# A nanobody against a bacterial ABC-type transport auxiliary lipoprotein

The surface covered by the binder consisted mostly of β-strands, with hydrophobic side chains lying among acidic and basic ones and a loop along one side. It belongs to a bacterial ABC-type transport auxiliary lipoprotein component domain-containing protein. The binder was a 120-residue nanobody (VHH).

Target sequence: MRKPALCLISLALVMSVTACSRSPRSSFYTLVPQAAPPPALSPAAPSVSVGPVTIPELVDRPQIVVRVAENRVEVLESHRWAEPLKSEIPRLMAQDLGRMLGSSRVSSYGQSAGADATYRVLVDIVRLEAVPGDAATVQALWTVRRGNARIKGESLVREKVSAPGYDQLISACSRALGGVSSDIAKAIRADAAALP

Starting nanobody: QVQLQESGGGSVQAGGSLRLSCVASGSTSGIRLMDWYRQAPGKQRELVAGITRRGLIDYGDFVKGRFTISRDNAKNTVYLQMDSLKPEDTAVYYCAAYVIITSGSNKQYWGHGTQVTVSS

This is the structural model for those sequences.
């Protein structure tokens, strides 16, 4: 009799523990290349080294940061970048530029890397802002260098979202960064076309 | 309108150091990038270093760690620390500023330059 009652108490405790163990799960996000793979790579396409790329301190963290009001952001503890943005963004931009230029020789490097590349691209991302249900915005100052030639530009790219949720918002971030890469690709193509 | 005034040039023996300064004045709020260039007689002007407002730095290929660019935003001043100077560093050094103008154009401003002479 006491053994059946003790078993019932133990079963109830186990069920209570399992119910309390349902912790919130974290979602991990990546940025996705926006340029379609080119139909063919060109051996004459330029080589490009992407980096360094700087990002705003506010977003240089594992948690995704969203703007929720003019003077308020939220740092999302359960929605995180799968890898550091300062590593992912240069790689993403190199992938998009390679696809846009039809070049297999586009890479992300540190300050001292890429000495052999024809073009060196430096990007200062001054604004990376994600507004749930509204848009992602990227503002960047970039330079493209080929030997002694130096081309400067500034991009302001806003990508709308039409639905709630962070999947669409992070997709908009990817598109906004793709827009910056598109502006840089246009500058590189224009410079290459002006060569004798 | 932006005016740039370089200073700190002069003569030094090989292996020595110099520090160049460039002070920006006028409508400085639109400055996005400040650069140092150099030009030796009979040579093309070449990038020495550049720095963005937020501190992203680009060095010319020949620098190889001998020069350091820095910026004091409160003073609208950019510096070039030049160490381990060689006779081939002899040139006129120019400050340049890249400015975004609200009228929809971008403009590059140049200083008058400062002479650096490195004797063997």
């Amino acid at each position: 009799m006491r053994k059946p009652a003790l078993c019932l108490i133990s079963l109830a405790l186990v069920m209570s523990v399992t119910a309390c163990s349902r912790s919130p799960r974290s979602s991990f996000y990546t940025l996705v290349p926006q340029a379609a793979p080119p139909p063919a790579l060109s051996p004459a396409a330029p080589s490009v080294s992407v980096g360094p790329v700087t990002i705003p301190e506010l977003v240089d963290r594992p948690q995704i940061v969203v703007r929720v009001a003019e003077n308020r952001v939220e740092v999302l503890e359960s929605h995180r970048w799968a890898e550091p943005l300062k590593s992912e963004i240069p790689r993403l931009m190199a992938q998009d530029l390679g696809r846009m230029l039809g070049s297999s020789r586009v890479s992300s490097y540190g300050q001292s890397a890429g000495a052999d590349a024809t073009y060196r691209v430096l990007v200062d991302i001054v604004r990376l802002e994600a507004v749930p249900g509204d848009a992602a915005t990227v503002q960047a100052l970039w330079t493209v260098r080929r030997g002694n030639a130096r081309i400067k530009g500034e991009s302001l790219v806003r990508e709308k979202v039409s639905a709630p949720g962070y999947d669409q918002l992070i997709s908009a971030c990817s598109r906004a960064l793709g827009g910056v890469s598109s502006d840089i690709a246009k500058a590189i193509r224009a410079d290459a076309a002006a060569l004798p | 309108q932006v005016q740039l005034q370089e200073s700190g040039g002069g003569s030094v023996q090989a292996g020595g150091s110099l520090r160049l300064s460039c002070v920006a004045s006028g409508s400085t709020s639109g400055i996005r990038l400040m650069d140092w260039y150099r030009q030796a007689p009979g040579k093309q002007r070449e990038l020495v270093a550049g720095i963005t407002r937020r501190g992203l730095i680009d060095y010319g290929d020949f620098v190889k760690g001998r020069f350091t660019i820095s910026r004091d935003n409160a003073k609208n001043t950019v510096y070039l620390q030049m160490d381990s100077l060689k006779p081939e560093d002899t040139a006129v050094y120019y400050c340049a500023a890249y400015v975004i103008i609200t009228s929809g154009s971008n403009k590059q401003y140049w200083g008058h330059g400062t002479q650096v002479t490195v004797s063997s």

Residues are numbered sequentially along each chain, with no antibody numbering scheme. All structures, and all gains, losses and ties in binding, were computed rather than measured.

In the starting model, the binder's CDR2 lay over target L122, D124 and V126 and reached R145, while CDR1 and CDR3 met target L141, R150, K152 and E154. Each design was made from the baseline, the best design up to that point, and compared with it.

## The CDR3 contact at position 98

Y98Q replaced a CDR3 tyrosine that rested against target L141 and K152. The binder carrying it was predicted to underperform the baseline by a wide margin. No reliable bound arrangement emerged, so the glutamine's contacts are unknown. A flexible amide probably could not replace the broad surface of the ring, and the tyrosine was kept.

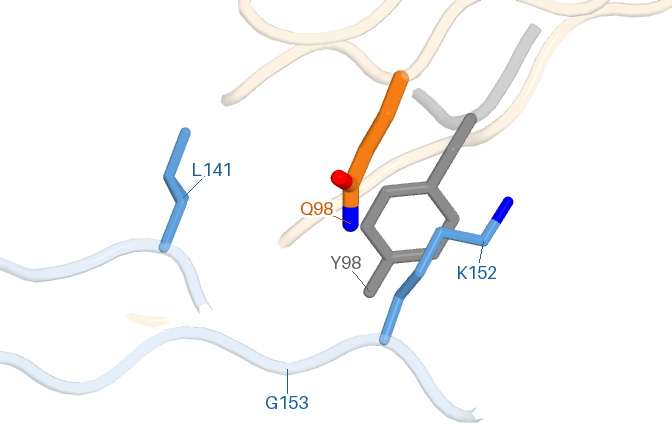
Y98Q beside target L141, K152 and G153, with the old side chain in gray, the new one in orange and target residues in blue. Here and below, any dashes link polar atoms that lie close in one sampled model; the description keeps to bonds found in a majority of the models.

## CDR2 along the strands

Y59K changed a CDR2 residue whose backbone formed a hydrogen bond to target R145. In terms of predicted binding, it was neither a gain nor a loss. Lysine kept that bond, which needs no particular side chain. Elsewhere, binder Y37 gained a hydrogen bond to target R150, while binder L33 lost contact with that arginine. The baseline was unchanged.

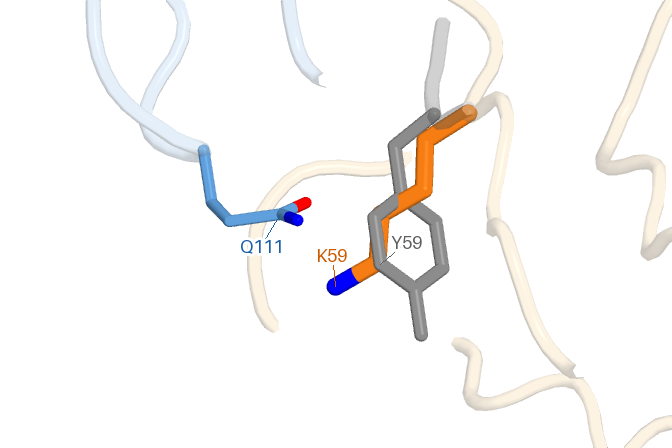
Y59K on the binder, shown with target Q111.

Y59F removed only the hydroxyl from the same tyrosine, whose contact was the backbone bond to target R145. This substitution was expected to raise affinity, and it became the baseline. The backbone bond persisted, and the changes at binder Y37 and L33 recurred. Binder R54 also gained hydrogen bonds to target T54 and the backbone of I125. Those bonds may have contributed, but the contacts at position 59 itself did not explain the gain.

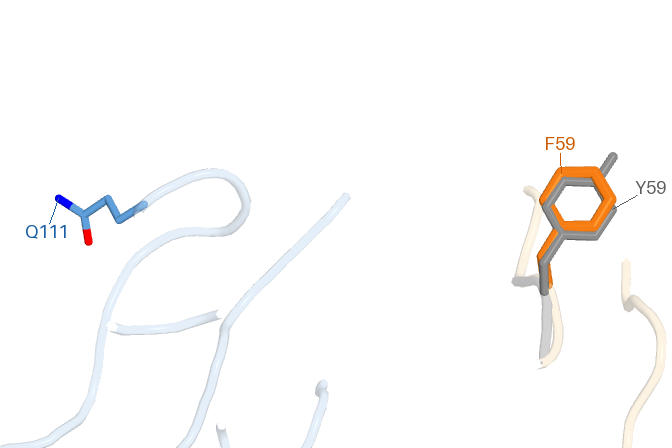
Y59F on the binder, shown with target Q111.

D58E lengthened a CDR2 aspartate that lay against target L122 and R145 and formed salt bridges with R145 and R150. This design was predicted to bind far more loosely and was dropped. It could not be placed on the target with confidence. Since the charge was unchanged, the likely problem was geometry: an extra methylene may have carried the carboxylate out of position for the two arginines.

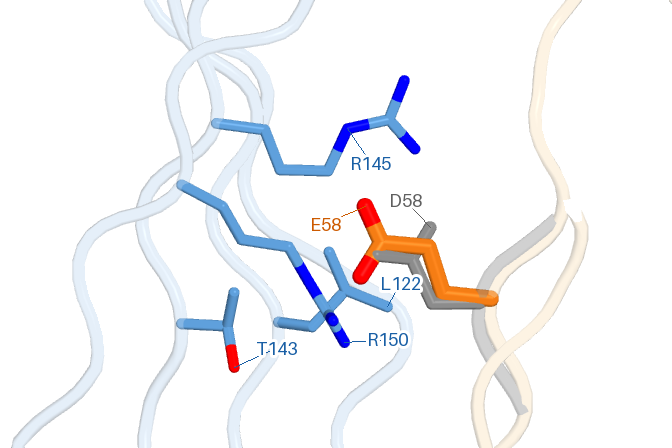
D58E laid onto the earlier design's pose, with target L122, T143, R145 and R150.

L56K put a charge in place of a CDR2 leucine nestled among target P52, T54, L122, V123 and D124. The resulting binder fell far short of the baseline in predicted binding, and the leucine stayed. Its bound position was also uncertain. Despite the nearby aspartate, this patch is largely nonpolar and probably offered little compensation for stripping water from a lysine.

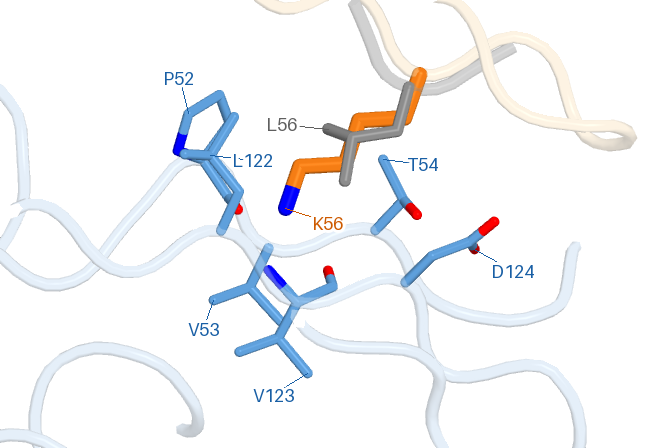
L56K superimposed on the earlier design's pose, with target P52, T54, L122, V123 and D124.

## CDR1 and CDR3 around target K152

L33F enlarged a CDR1 leucine that by then touched only target K152. For modelled binding, it was an improvement over the baseline, and it was carried forward with Y59F. The phenylalanine reached target L141 as well as K152, suggesting that the ring filled this space better. Nearby, binder D35 switched its salt bridge from target R150 to K152, and binder Y37 lost its bond to R150. Binder R32 and D58 gained packing against target E154 and R150, respectively.

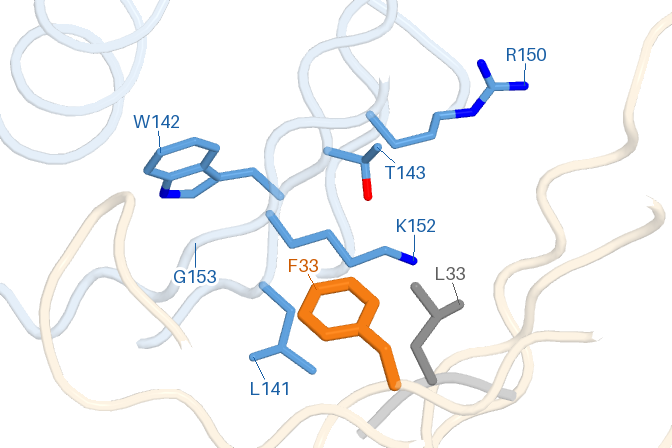
L33F among target L141, T143, R150 and K152.

Y98W placed a larger aromatic group in CDR3, where the tyrosine now leaned on target K152 alone. The substitution was expected to increase affinity and joined Y59F/L33F in the baseline. Tryptophan extended along target K152, G153 and E154, although binder I100 lost its contact with G153. Taken with Y98Q, this suggested that the position benefits from a broad, flat ring, which can lie close to a strand where glycine leaves the backbone exposed.

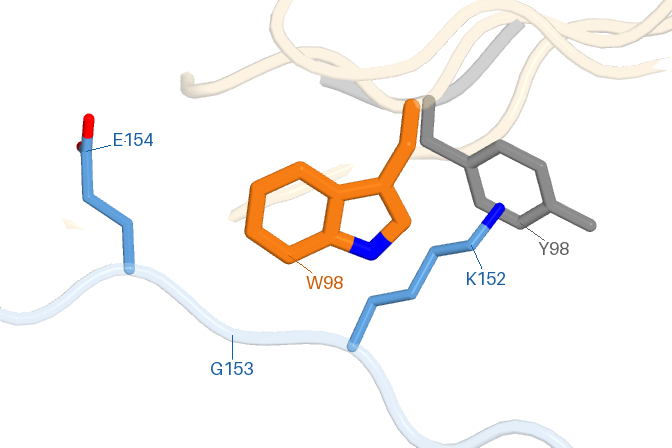
Y98W alongside target K152, G153 and E154.

R32S shortened a CDR1 arginine that touched target L141 and E154 and formed a salt bridge with the latter. This binder was predicted to hold the target more loosely and was not kept. Serine still touched L141, but the salt bridge was gone, and binder W98 lost contact with target G153 and E154. The arginine probably supplied a complementary charge and may also have helped seat CDR3.

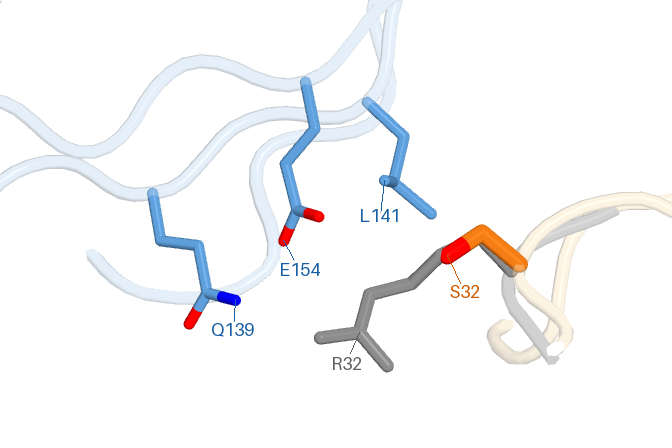
R32S near target Q139, L141 and E154.

D35S removed the CDR1 carboxylate that paired with target K152. The design carrying it matched the baseline in computed binding and was not adopted. Serine formed a hydrogen bond to the same lysine, so a neutral polar partner appeared to be sufficient. The salt bridge from binder D58 to target R145 and the contact from binder W98 to target E154 were lost without an evident net cost.

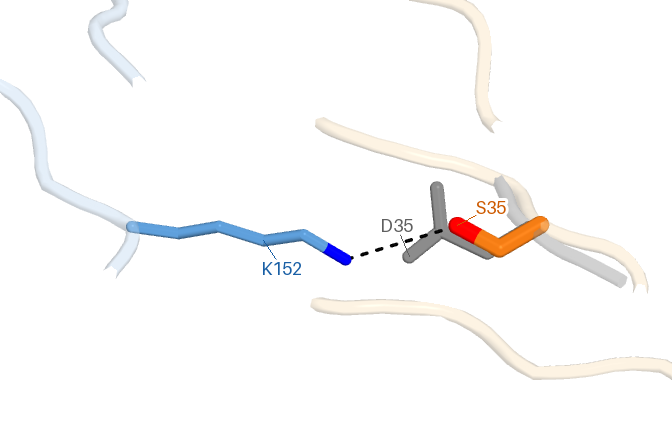
D35S next to target K152.

## CDR2 between target R150 and the T54 loop

D58W introduced a bulky ring where the binder's aspartate contacted target L122 and formed salt bridges with R145 and R150. In terms of predicted binding, it was a large step backward, and the aspartate stayed. The modelled complex was too uncertain to yield contacts. Tryptophan cannot form those salt bridges and probably crowded a site that had not accommodated even glutamate.

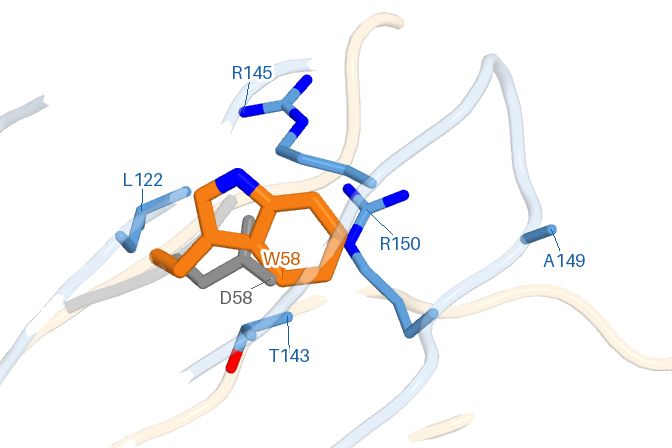
D58W laid onto the earlier design's pose, with target L122, T143, R145 and R150.

F59K brought lysine to position 59 again, where the binder's backbone now bonded to target R150. It was expected to leave affinity about the same, and F59 was retained. The lysine only grazed target R145 and R150, and the backbone bond was absent. Lysine had thus tied with both tyrosine and phenylalanine, in different backgrounds, which argued against any specific need for a ring here.

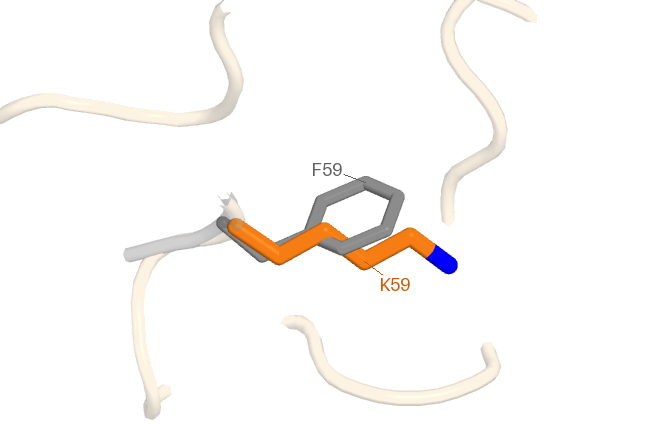
F59K on the binder, with no target residue close enough to be drawn.

R54Y replaced a well-connected CDR2 arginine. It had formed a salt bridge with target D124, rested on D124 and V126, and made hydrogen bonds to T54 and the backbones of I55 and I125. The variant was predicted to bind more weakly and was set aside. Tyrosine lay against target V126 and L141 but made none of those polar interactions, and binder T52, F59 and W98 also lost contacts. Ring packing apparently made up for only part of what the guanidinium group had provided.

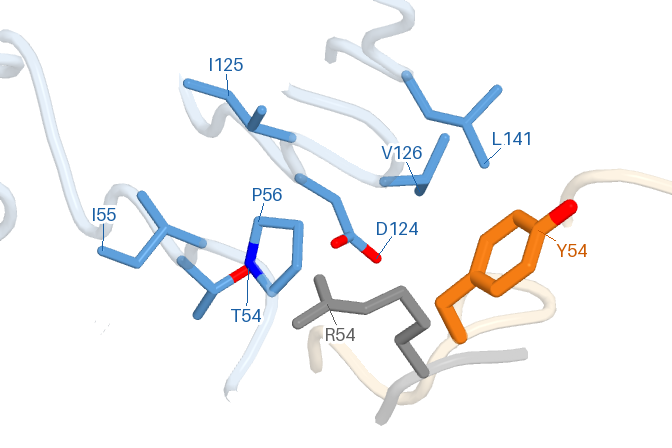
R54Y with target T54, I55, D124, I125, V126 and L141.

L56K was tried again on the newer baseline, in which the leucine touched target P52, L122, V123 and D124. This binder was computed to underperform the baseline severely and was discarded. This time contacts could be read, and the lysine touched only D124. Binder T52 lost its hold on target D124, and binder R54 its hydrogen bond to target T54. New CDR3 contacts, including hydrogen bonds from binder S103 to target D183 and from binder N106 to the target K152 backbone, did not compensate. Lost nonpolar packing again seemed the likely cause.

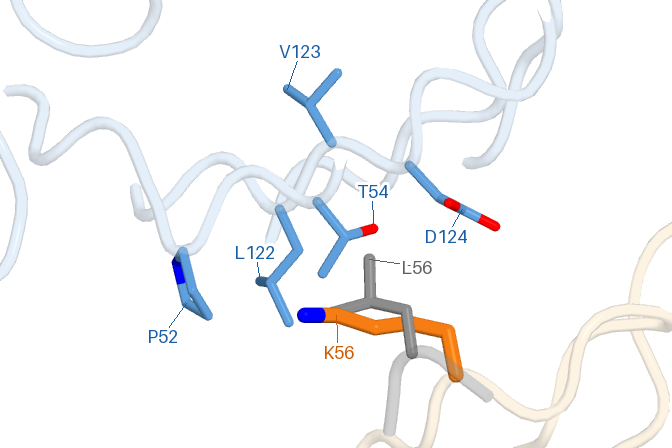
L56K among target P52, T54, L122, V123 and D124.

## CDR1 and CDR2 across the strand surface

F33W enlarged the CDR1 ring that sat against target L141 and K152. For predicted binding, it was neither an advance nor a setback, so F33 stayed. Tryptophan kept the K152 contact and exchanged L141 for T143, while binder W98 lost touch with target E154. The site seemed to accept either ring, with the extra bulk merely redistributing contacts.

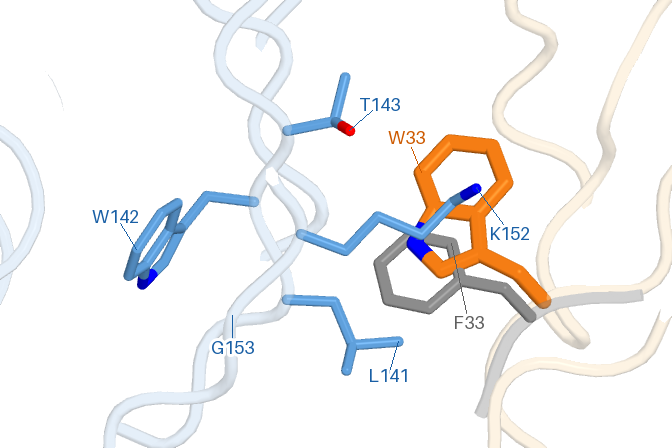
F33W beside target L141, T143 and K152.

R54I put a short, branched hydrophobe in place of the arginine that paired with target D124 and bonded to T54, I55 and I125. The substitution was expected to lower affinity sharply and was rejected. Isoleucine still touched target D124 and V126, but without the salt bridge or hydrogen bonds, and binder L56, F59 and W98 lost contacts too. As with tyrosine, nonpolar contact appeared to be a poor substitute for the arginine's polar network.

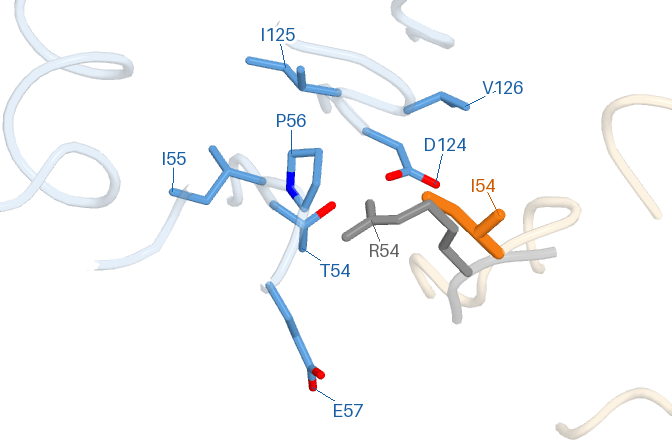
R54I with target T54, I55, D124, I125 and V126.

R32F placed an aromatic ring where the CDR1 arginine lay on target L141 and paired with E154. This design was predicted to bind much more loosely, and the arginine was kept. Phenylalanine touched only L141. In CDR2, binder T52 lost contact with target L141, and binder R54 lost its bonds to target T54 and I125. Both serine and phenylalanine had kept L141 while losing E154, which pointed to the charge pair as the important feature.

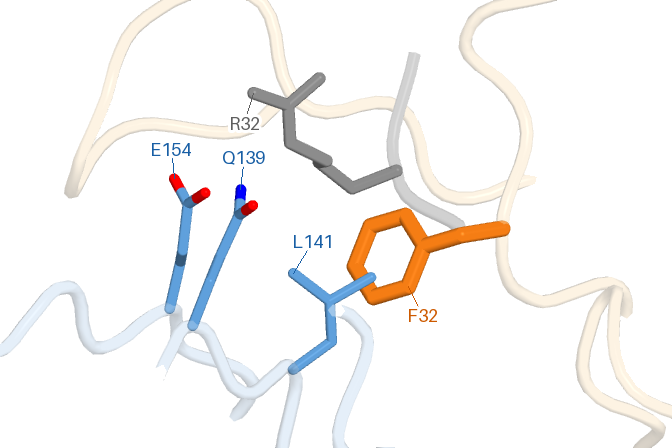
R32F near target Q139, L141 and E154.

D58Q substituted a neutral amide for the aspartate that rested on target L122 and bridged R145 and R150. The binder carrying it trailed the baseline in modelled binding and was not carried forward. Glutamine kept the L122 contact and formed hydrogen bonds to target T143 and R150. Binder F33, D35 and Y37 gained contacts, whereas L56 and F59 lost some. Together, the replacements at this position suggested that aspartate's short reach and charge suited the site, though the contacts did not explain why glutamine cost less than glutamate.

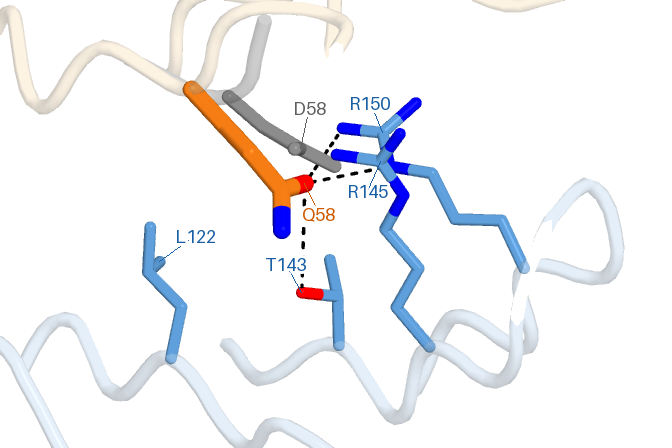
D58Q among target L122, T143, R145 and R150.

L56M exchanged the CDR2 leucine on target P52, L122, V123 and D124 for a more flexible hydrophobe. In terms of computed binding, it was level with the baseline, which was retained. Methionine kept L122, V123 and D124 and touched target T54 instead of P52. Set against the lysine results, this suggested that nonpolar character mattered more here than exact shape.

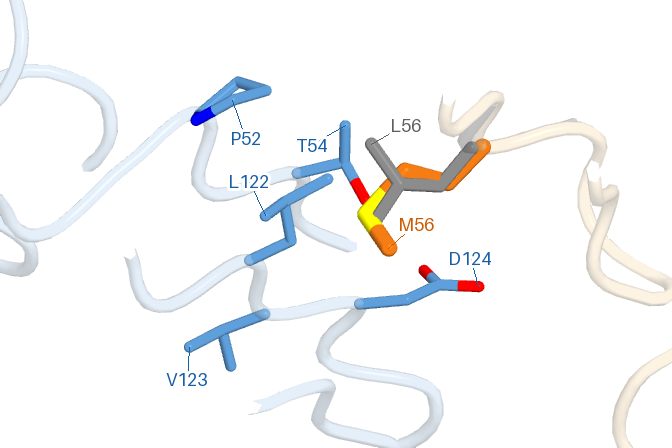
L56M with target P52, T54, L122, V123 and D124.

## The whole interface

The best design carried L33F/Y59F/Y98W. It was predicted to bind far better than the starting nanobody, and its interface was modelled with confidence.

Best design: QVQLQESGGGSVQAGGSLRLSCVASGSTSGIRFMDWYRQAPGKQRELVAGITRRGLIDFGDFVKGRFTISRDNAKNTVYLQMDSLKPEDTAVYYCAAWVIITSGSNKQYWGHGTQVTVSS

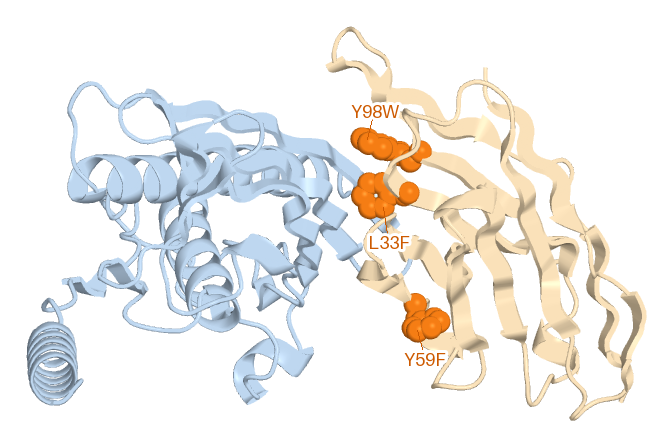
The whole final complex, with the target in pale blue, the binder in pale orange and the side chains that differ from the start as orange spheres.

The predictions favored an interface carried by binder positions 32, 54, 56 and 58, with aromatic support at 33 and 98. In CDR2, they called for arginine at 54 to engage target D124 and nearby backbone, leucine or methionine at 56 to cover the patch around target L122, and aspartate at 58 to pair with target R145 and R150. In CDR1 and CDR3, they favored arginine at 32 opposite target E154, phenylalanine or tryptophan at 33 against target K152, and tryptophan at 98 along target K152 to E154. Binder positions 35 and 59 were more permissive: serine served as well as aspartate at 35, and phenylalanine at 59 helped when introduced but was later matched by lysine.

The changes to avoid, by these predictions, were trading either binder arginine for an uncharged side chain, putting lysine at 56, lengthening or neutralizing the aspartate at 58, and replacing the ring at 98 with a flexible polar group.